Changing a nanobody against a DUF1127 protein

The target is a DUF1127 domain-containing protein from Rhodobacterales: MAFTVSTPSIFRPTFADILRAKFDDVKTAIAQRRTYKATFNELAVLSNRELADLGIFRCDIKRIALEAAYGA

The starting nanobody, numbered sequentially along its chain: QVQLVESGGGLVRTGGSLRLSCAASGSFSGMSRRKWYRQAPGLQREWIATILYAGLTFYASSVEGRFTGSRENEETVYLYLNNLEPEDTAVYYCEVRDASGSNTYWGQGTQVTVSS

The predicted pose of the binder on its target:
Amino acid sequence: MAFTVSTPSIFRPTFADILRAKFDDVKTAIAQRRTYKATFNELAVLSNRELADLGIFRCDIKRIALEAAYGA
Amino acid sequence: QVQLVESGGGLVRTGGSLRLSCAASGSFSGMSRRKWYRQAPGLQREWIATILYAGLTFYASSVEGRFTGSRENEETVYLYLNNLEPEDTAVYYCEVRDASGSNTYWGQGTQVTVSS
């Protein structure tokens, strides 16, 4: 079967390439979100005494969880 | 059955280093936070580190900068003891608390002895 080679002069990333990059970004964001939520929830359920034993205040929990998930 | 085993203790000279491990097995969640305590003879048990399920670690001021905790996997955490001093001589215990907080489990402890 003769193969008609009509190579389109289209030079651009495919939709698959664009979608793959978007999926990678979403996967990263989901993983970071999961780390944030897990860290936040683990600290949030501690009593005020337990937080004091760790050397943190309840008002620090969000900042600490953000740093753990997203870096400095 | 839930079983916790601490290991890695021993005799070292001042300035030495050890790696302690805490391996947990059984039917509890391996994703719970781990705590390290130590108890010197005649003293009360002292908290030294907490390793969260997510991996973030907190230290008592007496050991911060010298001890490092890390999670290897769901079953095993490590405590790296560096720049050991005779005052660090104690039995080191690992505690696991499941996600509900209802159950707390301990090992038999591992002896760390630091000589002059």

All structures and binding outcomes here come from computation, not from measurement.

The first candidate puts serine in place of Arg33 in the nanobody's CDR1 loop, and valine and methionine in place of Tyr53 and Phe58 in CDR2. On the target, Arg33 forms a salt bridge with Glu50, Tyr53 touches Ala38 and makes a backbone hydrogen bond to Glu42, and Phe58 rests against Leu43, Leu54 and Ile56. Predicted binding is weaker, with no reliable pose, so the starting design remains the parent sequence. Losing a positive charge and two aromatic rings could each contribute.

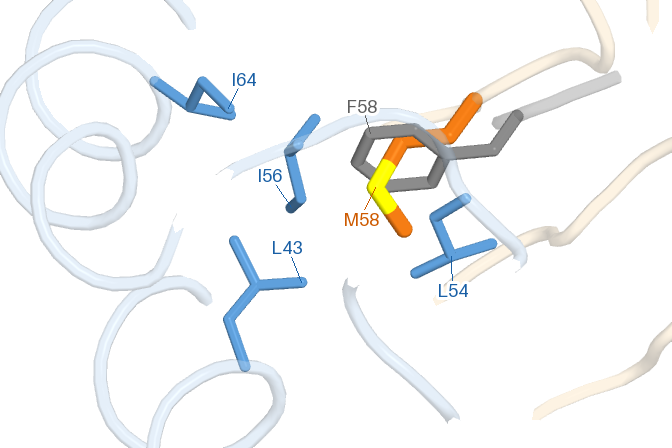
Methionine in place of Phe58 near the target's Leu43, Leu54 and Ile56, with the old side chain gray, the new one orange and target residues blue. In every panel, a dashed line is a polar contact in that particular model; the discussion ignores those that don't recur across predictions.

Next come phenylalanine in place of Arg33, valine in place of Phe58, and tryptophan in place of Leu56, a CDR2 residue that grazes the target's Thr39, Ile64 and Ala68. Predicted affinity decreases, the pose is uncertain, and the parent stays. Phenylalanine cannot form the salt bridge, and valine may be too short to replace a ring.

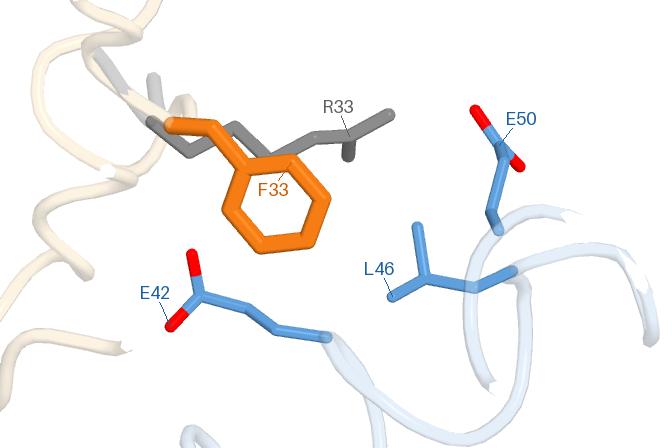
Phenylalanine in place of Arg33, laid onto the parent's pose near the target's Glu42, Leu46 and Glu50.

Another candidate has arginine in place of Tyr53, which touches the target's Ala38 and Glu42, and aspartate in place of Ser100, a CDR3 residue without stable target contact. Predicted binding is stronger, and this becomes the parent sequence. Arg53 keeps the backbone hydrogen bond but loses the Ala38 contact, while Asp100 stays off the interface. A positive charge near Glu42 may help, though no salt bridge appears and either change could be responsible.

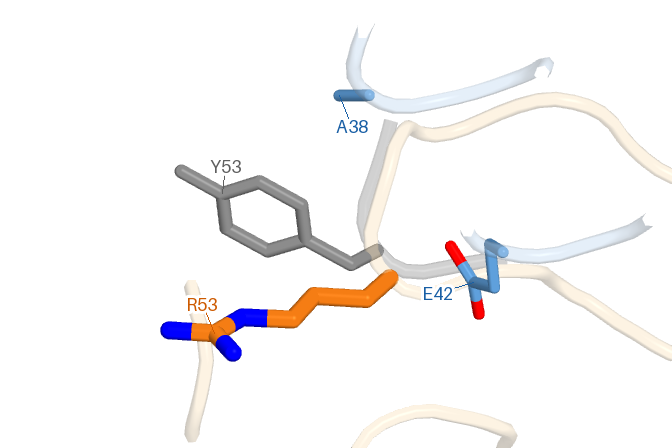
Arginine in place of Tyr53, with the target's Ala38 and Glu42.

In CDR2, Ala54 sits against the target's Ala38 and Thr39 and makes a backbone hydrogen bond to Glu42. Threonine goes in its place, with serine in place of Asp98, a CDR3 residue lacking steady contact. Predicted affinity decreases sharply, no dependable pose emerges, and both changes are dropped. A branched side chain may fit poorly so close to the target's helix.

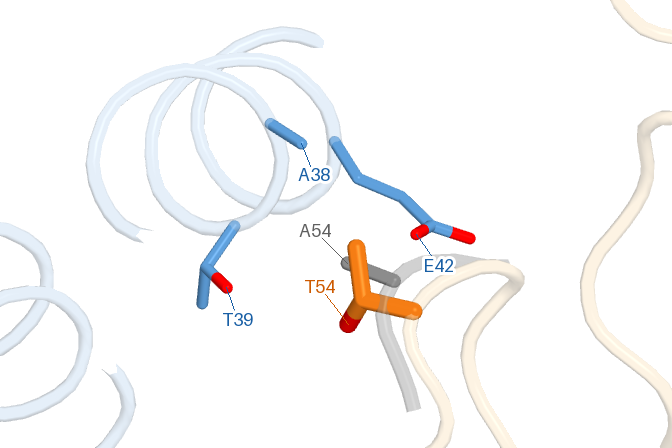
Threonine in place of Ala54, with the target's Ala38, Thr39 and Glu42.

Now methionine stands in place of Leu52, which lies in CDR2 against the target's Glu42 and Leu43, and histidine in place of Leu56, now touching Thr39 and Ala68. Predicted binding is much weaker and the pose unresolved, so the parent is kept. Methionine is more flexible than leucine and histidine more polar, and either might loosen the packing.

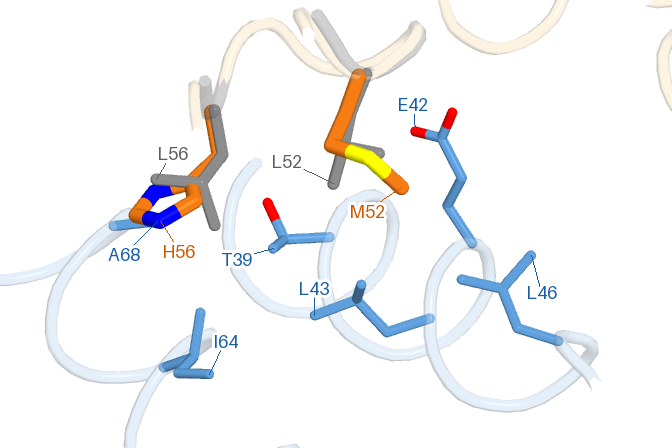
Methionine in place of Leu52 and histidine in place of Leu56, near the target's Thr39, Glu42, Leu43 and Ala68.

The following candidate has valine in place of Leu52 and glycine in place of Ala54, which between them touch the target's Ala38, Thr39, Glu42 and Leu43. The result is a large decrease in predicted affinity, without a trustworthy pose, and neither change is retained. Both shorten a side chain, possibly leaving gaps, and glycine may also make the loop floppier.

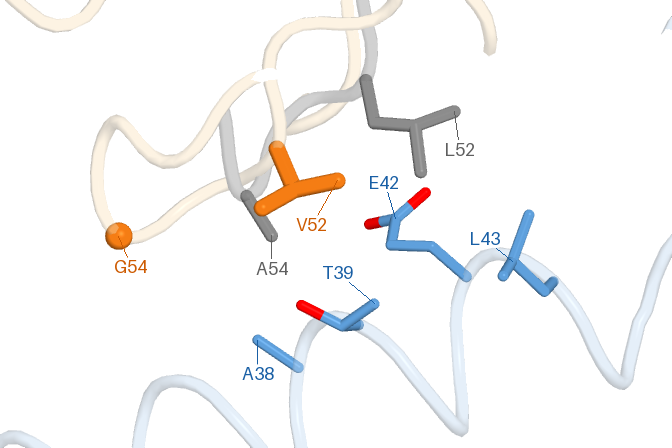
Valine in place of Leu52 and glycine in place of Ala54, with the target's Ala38, Thr39, Glu42 and Leu43.

Valine goes in place of both Thr57 in CDR2 and Arg97 in CDR3, with serine in place of Thr104, also in CDR3. None of the three holds a steady contact with the target. Predicted affinity increases, making this the new parent sequence. The replacements form no lasting contacts either, so the interface does not explain the gain.

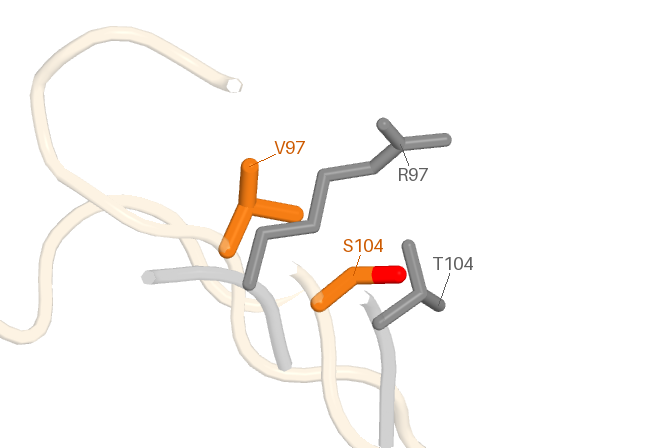
Valine in place of Arg97 and serine in place of Thr104, with no target residue close enough to draw.

Then come phenylalanine in place of Leu56, which touches the target's Thr39 and Ala68, and glutamine in place of Phe58, which covers Leu43, Leu54 and Ile56. Predicted binding is far weaker, the pose is unreliable, and the parent stands. A polar amide is probably a poor partner for three hydrophobic side chains.

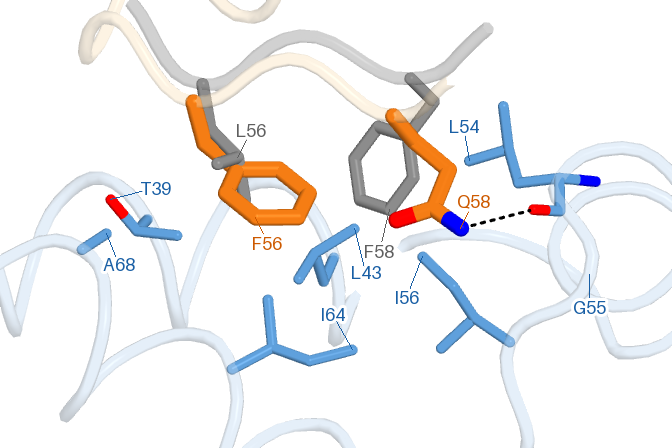
Glutamine in place of Phe58 and phenylalanine in place of Leu56, near the target's Thr39, Leu43, Leu54, Ile56 and Ala68.

A related candidate pairs phenylalanine in place of Leu56 with methionine in place of Phe58, facing the same target residues. Predicted affinity decreases steeply, with no settled pose, and the pair is discarded. Keeping position 58 hydrophobic is not enough here: its ring may matter, or the added bulk at 56 may be the trouble.

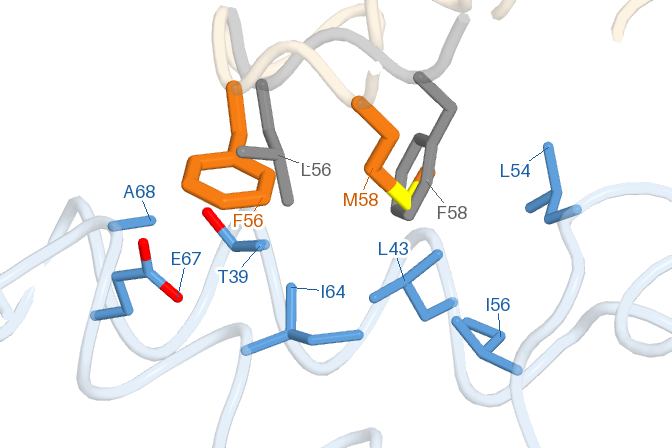
Phenylalanine in place of Leu56 and methionine in place of Phe58, near the target's Thr39, Leu43, Leu54, Ile56 and Ala68.

Isoleucine in place of Phe28 in CDR1 comes with leucine in place of Asn103 in CDR3, two sites with no consistent target contact. Predicted binding is stronger, and both changes pass into the parent sequence. Neither new residue engages the target steadily. An effect on loop shape is possible, but the contacts offer no explanation.

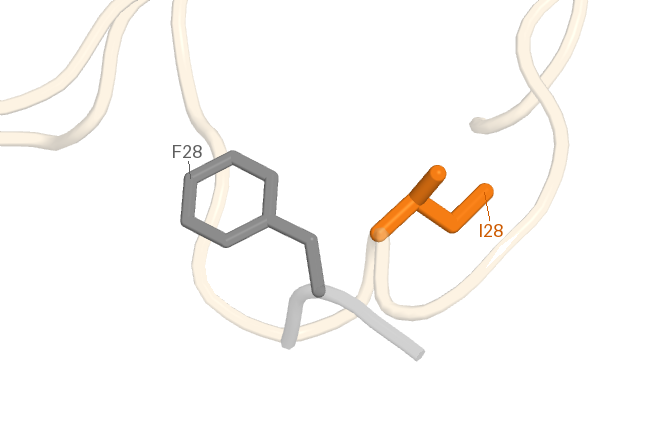
Isoleucine in place of Phe28, with the old nanobody laid onto the new pose and no target residue near enough to draw.

Thr50 in CDR2 now rests on the target's Leu54, while Ala99 in CDR3 brushes Val45 and Leu46. With isoleucine in place of Thr50 and serine in place of Ala99, predicted affinity decreases greatly and the pose is uncertain. The parent is unchanged. Isoleucine may crowd its site, or serine's hydroxyl may sit badly beside hydrophobic neighbors.

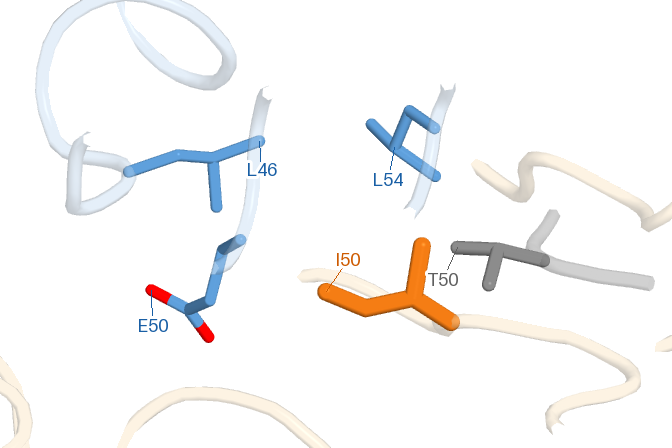
Isoleucine in place of Thr50, with the target's Leu46, Glu50 and Leu54.

Threonine in place of Ala54, the residue against the target's Ala38, Thr39 and Glu42, is now combined with asparagine in place of the noncontacting Leu103. Predicted binding is much weaker, so the parent stays. Thr54 touches only Ala38, losing Thr39 and the hydrogen bond, although the nanobody's Arg33 gains contact with the target's Leu46. Threonine may push the loop off the helix, but undoing the earlier change at 103 could also contribute.

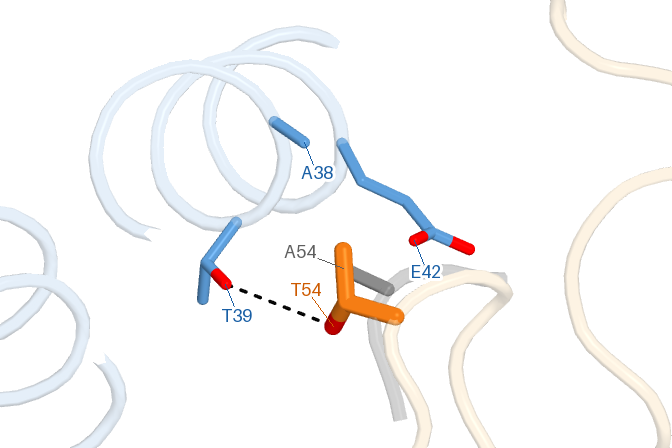
Threonine in place of Ala54, beside the target's Ala38, Thr39 and Glu42.

The next candidate has phenylalanine in place of Leu52, which touches the target's Glu42 and Leu43, and valine in place of Leu56, now touching only Ala68. Predicted affinity decreases, and the changes are set aside. Phe52 adds the target's Leu46 and Leu54, Val56 trades Ala68 for Thr39, and Phe58 reaches Ile64, but Thr50 loses its contact with Leu54. The ring may displace a neighbor, a reminder that wider contact need not mean a better fit.

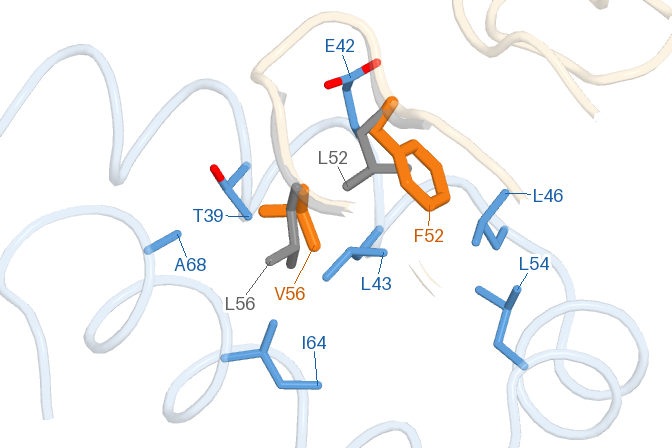
Phenylalanine in place of Leu52 and valine in place of Leu56, near the target's Thr39, Glu42, Leu43, Leu46, Leu54 and Ala68.

Glycine goes in place of Ser32, a CDR1 residue now hydrogen bonded to the target's Glu42. With it come phenylalanine in place of Leu56, beside Ala68, and tryptophan in place of Phe58, on the hydrophobic patch. Predicted binding is far weaker, no convincing pose forms, and the parent is retained. Glycine lacks serine's hydroxyl, and two enlarged side chains may crowd each other.

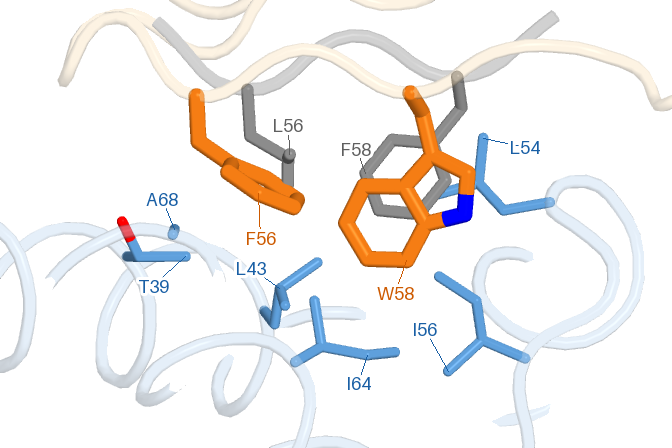
Tryptophan in place of Phe58 and phenylalanine in place of Leu56, near the target's Leu43, Leu54, Ile56 and Ala68.

Another combination puts threonine in place of both Ala54 and Val57, and serine in place of Asp98. Only Ala54 steadily touches the target, at Ala38, Thr39 and Glu42. Predicted affinity decreases, and the parent stands. Thr54 again keeps only Ala38, Arg33 again picks up the target's Leu46, and the other two remain out of contact. The repeated loss of the hydrogen bond points toward threonine at 54, though it is never tried alone.

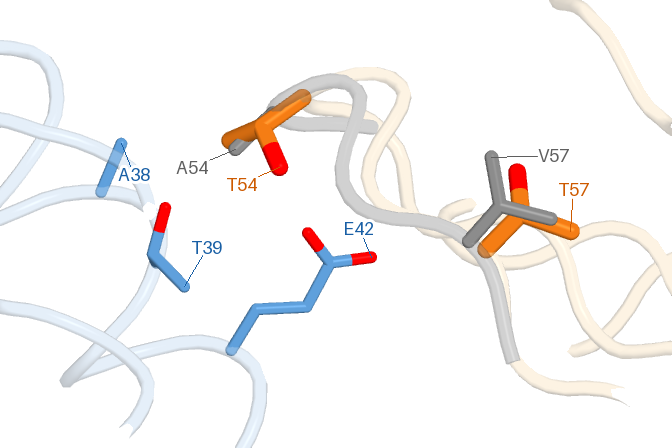
Threonine in place of Ala54 and Val57, with the target's Ala38, Thr39 and Glu42.

Tyrosine in place of Arg33, partner of the target's Glu50, is joined by lysine in place of Arg53 and asparagine in place of Ala54, both sites with backbone hydrogen bonds to Glu42. Predicted binding is much weaker, the pose is unresolved, and nothing carries forward. Lysine preserves its site's charge, so the missing salt bridge and the bulk at 54 are likelier causes.

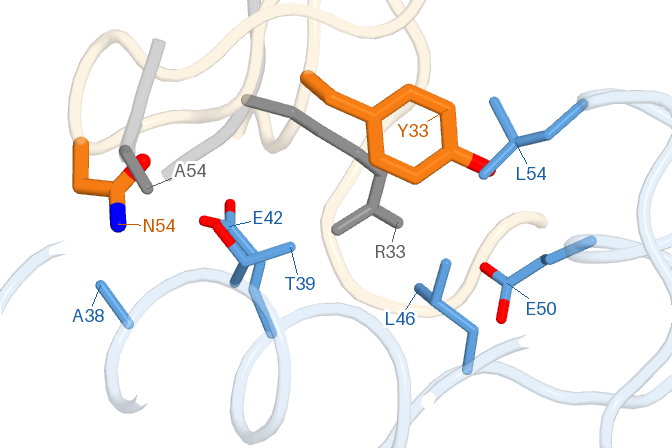
Asparagine in place of Ala54 and tyrosine in place of Arg33, near the target's Ala38, Thr39, Glu42 and Glu50.

Asparagine then goes in place of both Ser32 and Ala54, two hydrogen-bond partners of the target's Glu42. Predicted affinity decreases sharply, with no reliable pose, and the parent is kept. Asparagine can donate hydrogen bonds, but it may be too large for either spot.

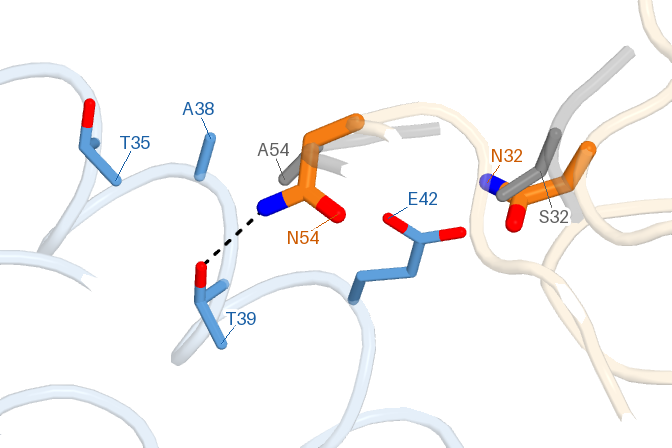
Asparagine in place of Ala54 and Ser32, with the target's Thr35, Ala38, Thr39 and Glu42.

The best design overall carries Ile28, Arg53, Val57, Val97, Asp100, Leu103 and Ser104. Its predicted binding is much stronger than the starting nanobody's, with moderate confidence in the modelled interface.

Its sequence is: QVQLVESGGGLVRTGGSLRLSCAASGSISGMSRRKWYRQAPGLQREWIATILRAGLVFYASSVEGRFTGSRENEETVYLYLNNLEPEDTAVYYCEVVDADGSLSYWGQGTQVTVSS

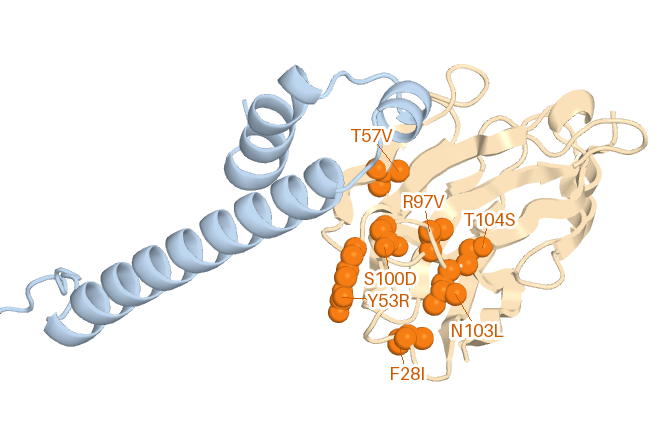
The final complex, with the target pale blue, the nanobody pale orange and side chains that differ from the start as orange spheres.

Against this target, the predictions favor a hydrophobic core built mainly from CDR2. The nanobody's Phe58 covers the target's Leu43, Leu54 and Ile56, while Thr50 and the framework's Trp47 also meet Leu54. Medium-sized leucines suit position 52, against the target's Glu42 and Leu43, and position 56, against Ala68. Position 54 appears to need alanine's single methyl group, beside the target's Ala38 and Thr39.

They also favor partners for the target's two glutamates: a positive Arg33 for Glu50 and, for Glu42, a small polar Ser32 plus backbone hydrogen bonds at 53 and 54. Candidates that remove the charge at 33, replace the ring at 58, or swap out Leu52, Ala54 or Leu56 all have weaker predicted binding, so those are the changes to avoid, although none is tested singly. The predicted gains come with that core left intact, and with changes at position 53 and at loop positions that make no steady target contact.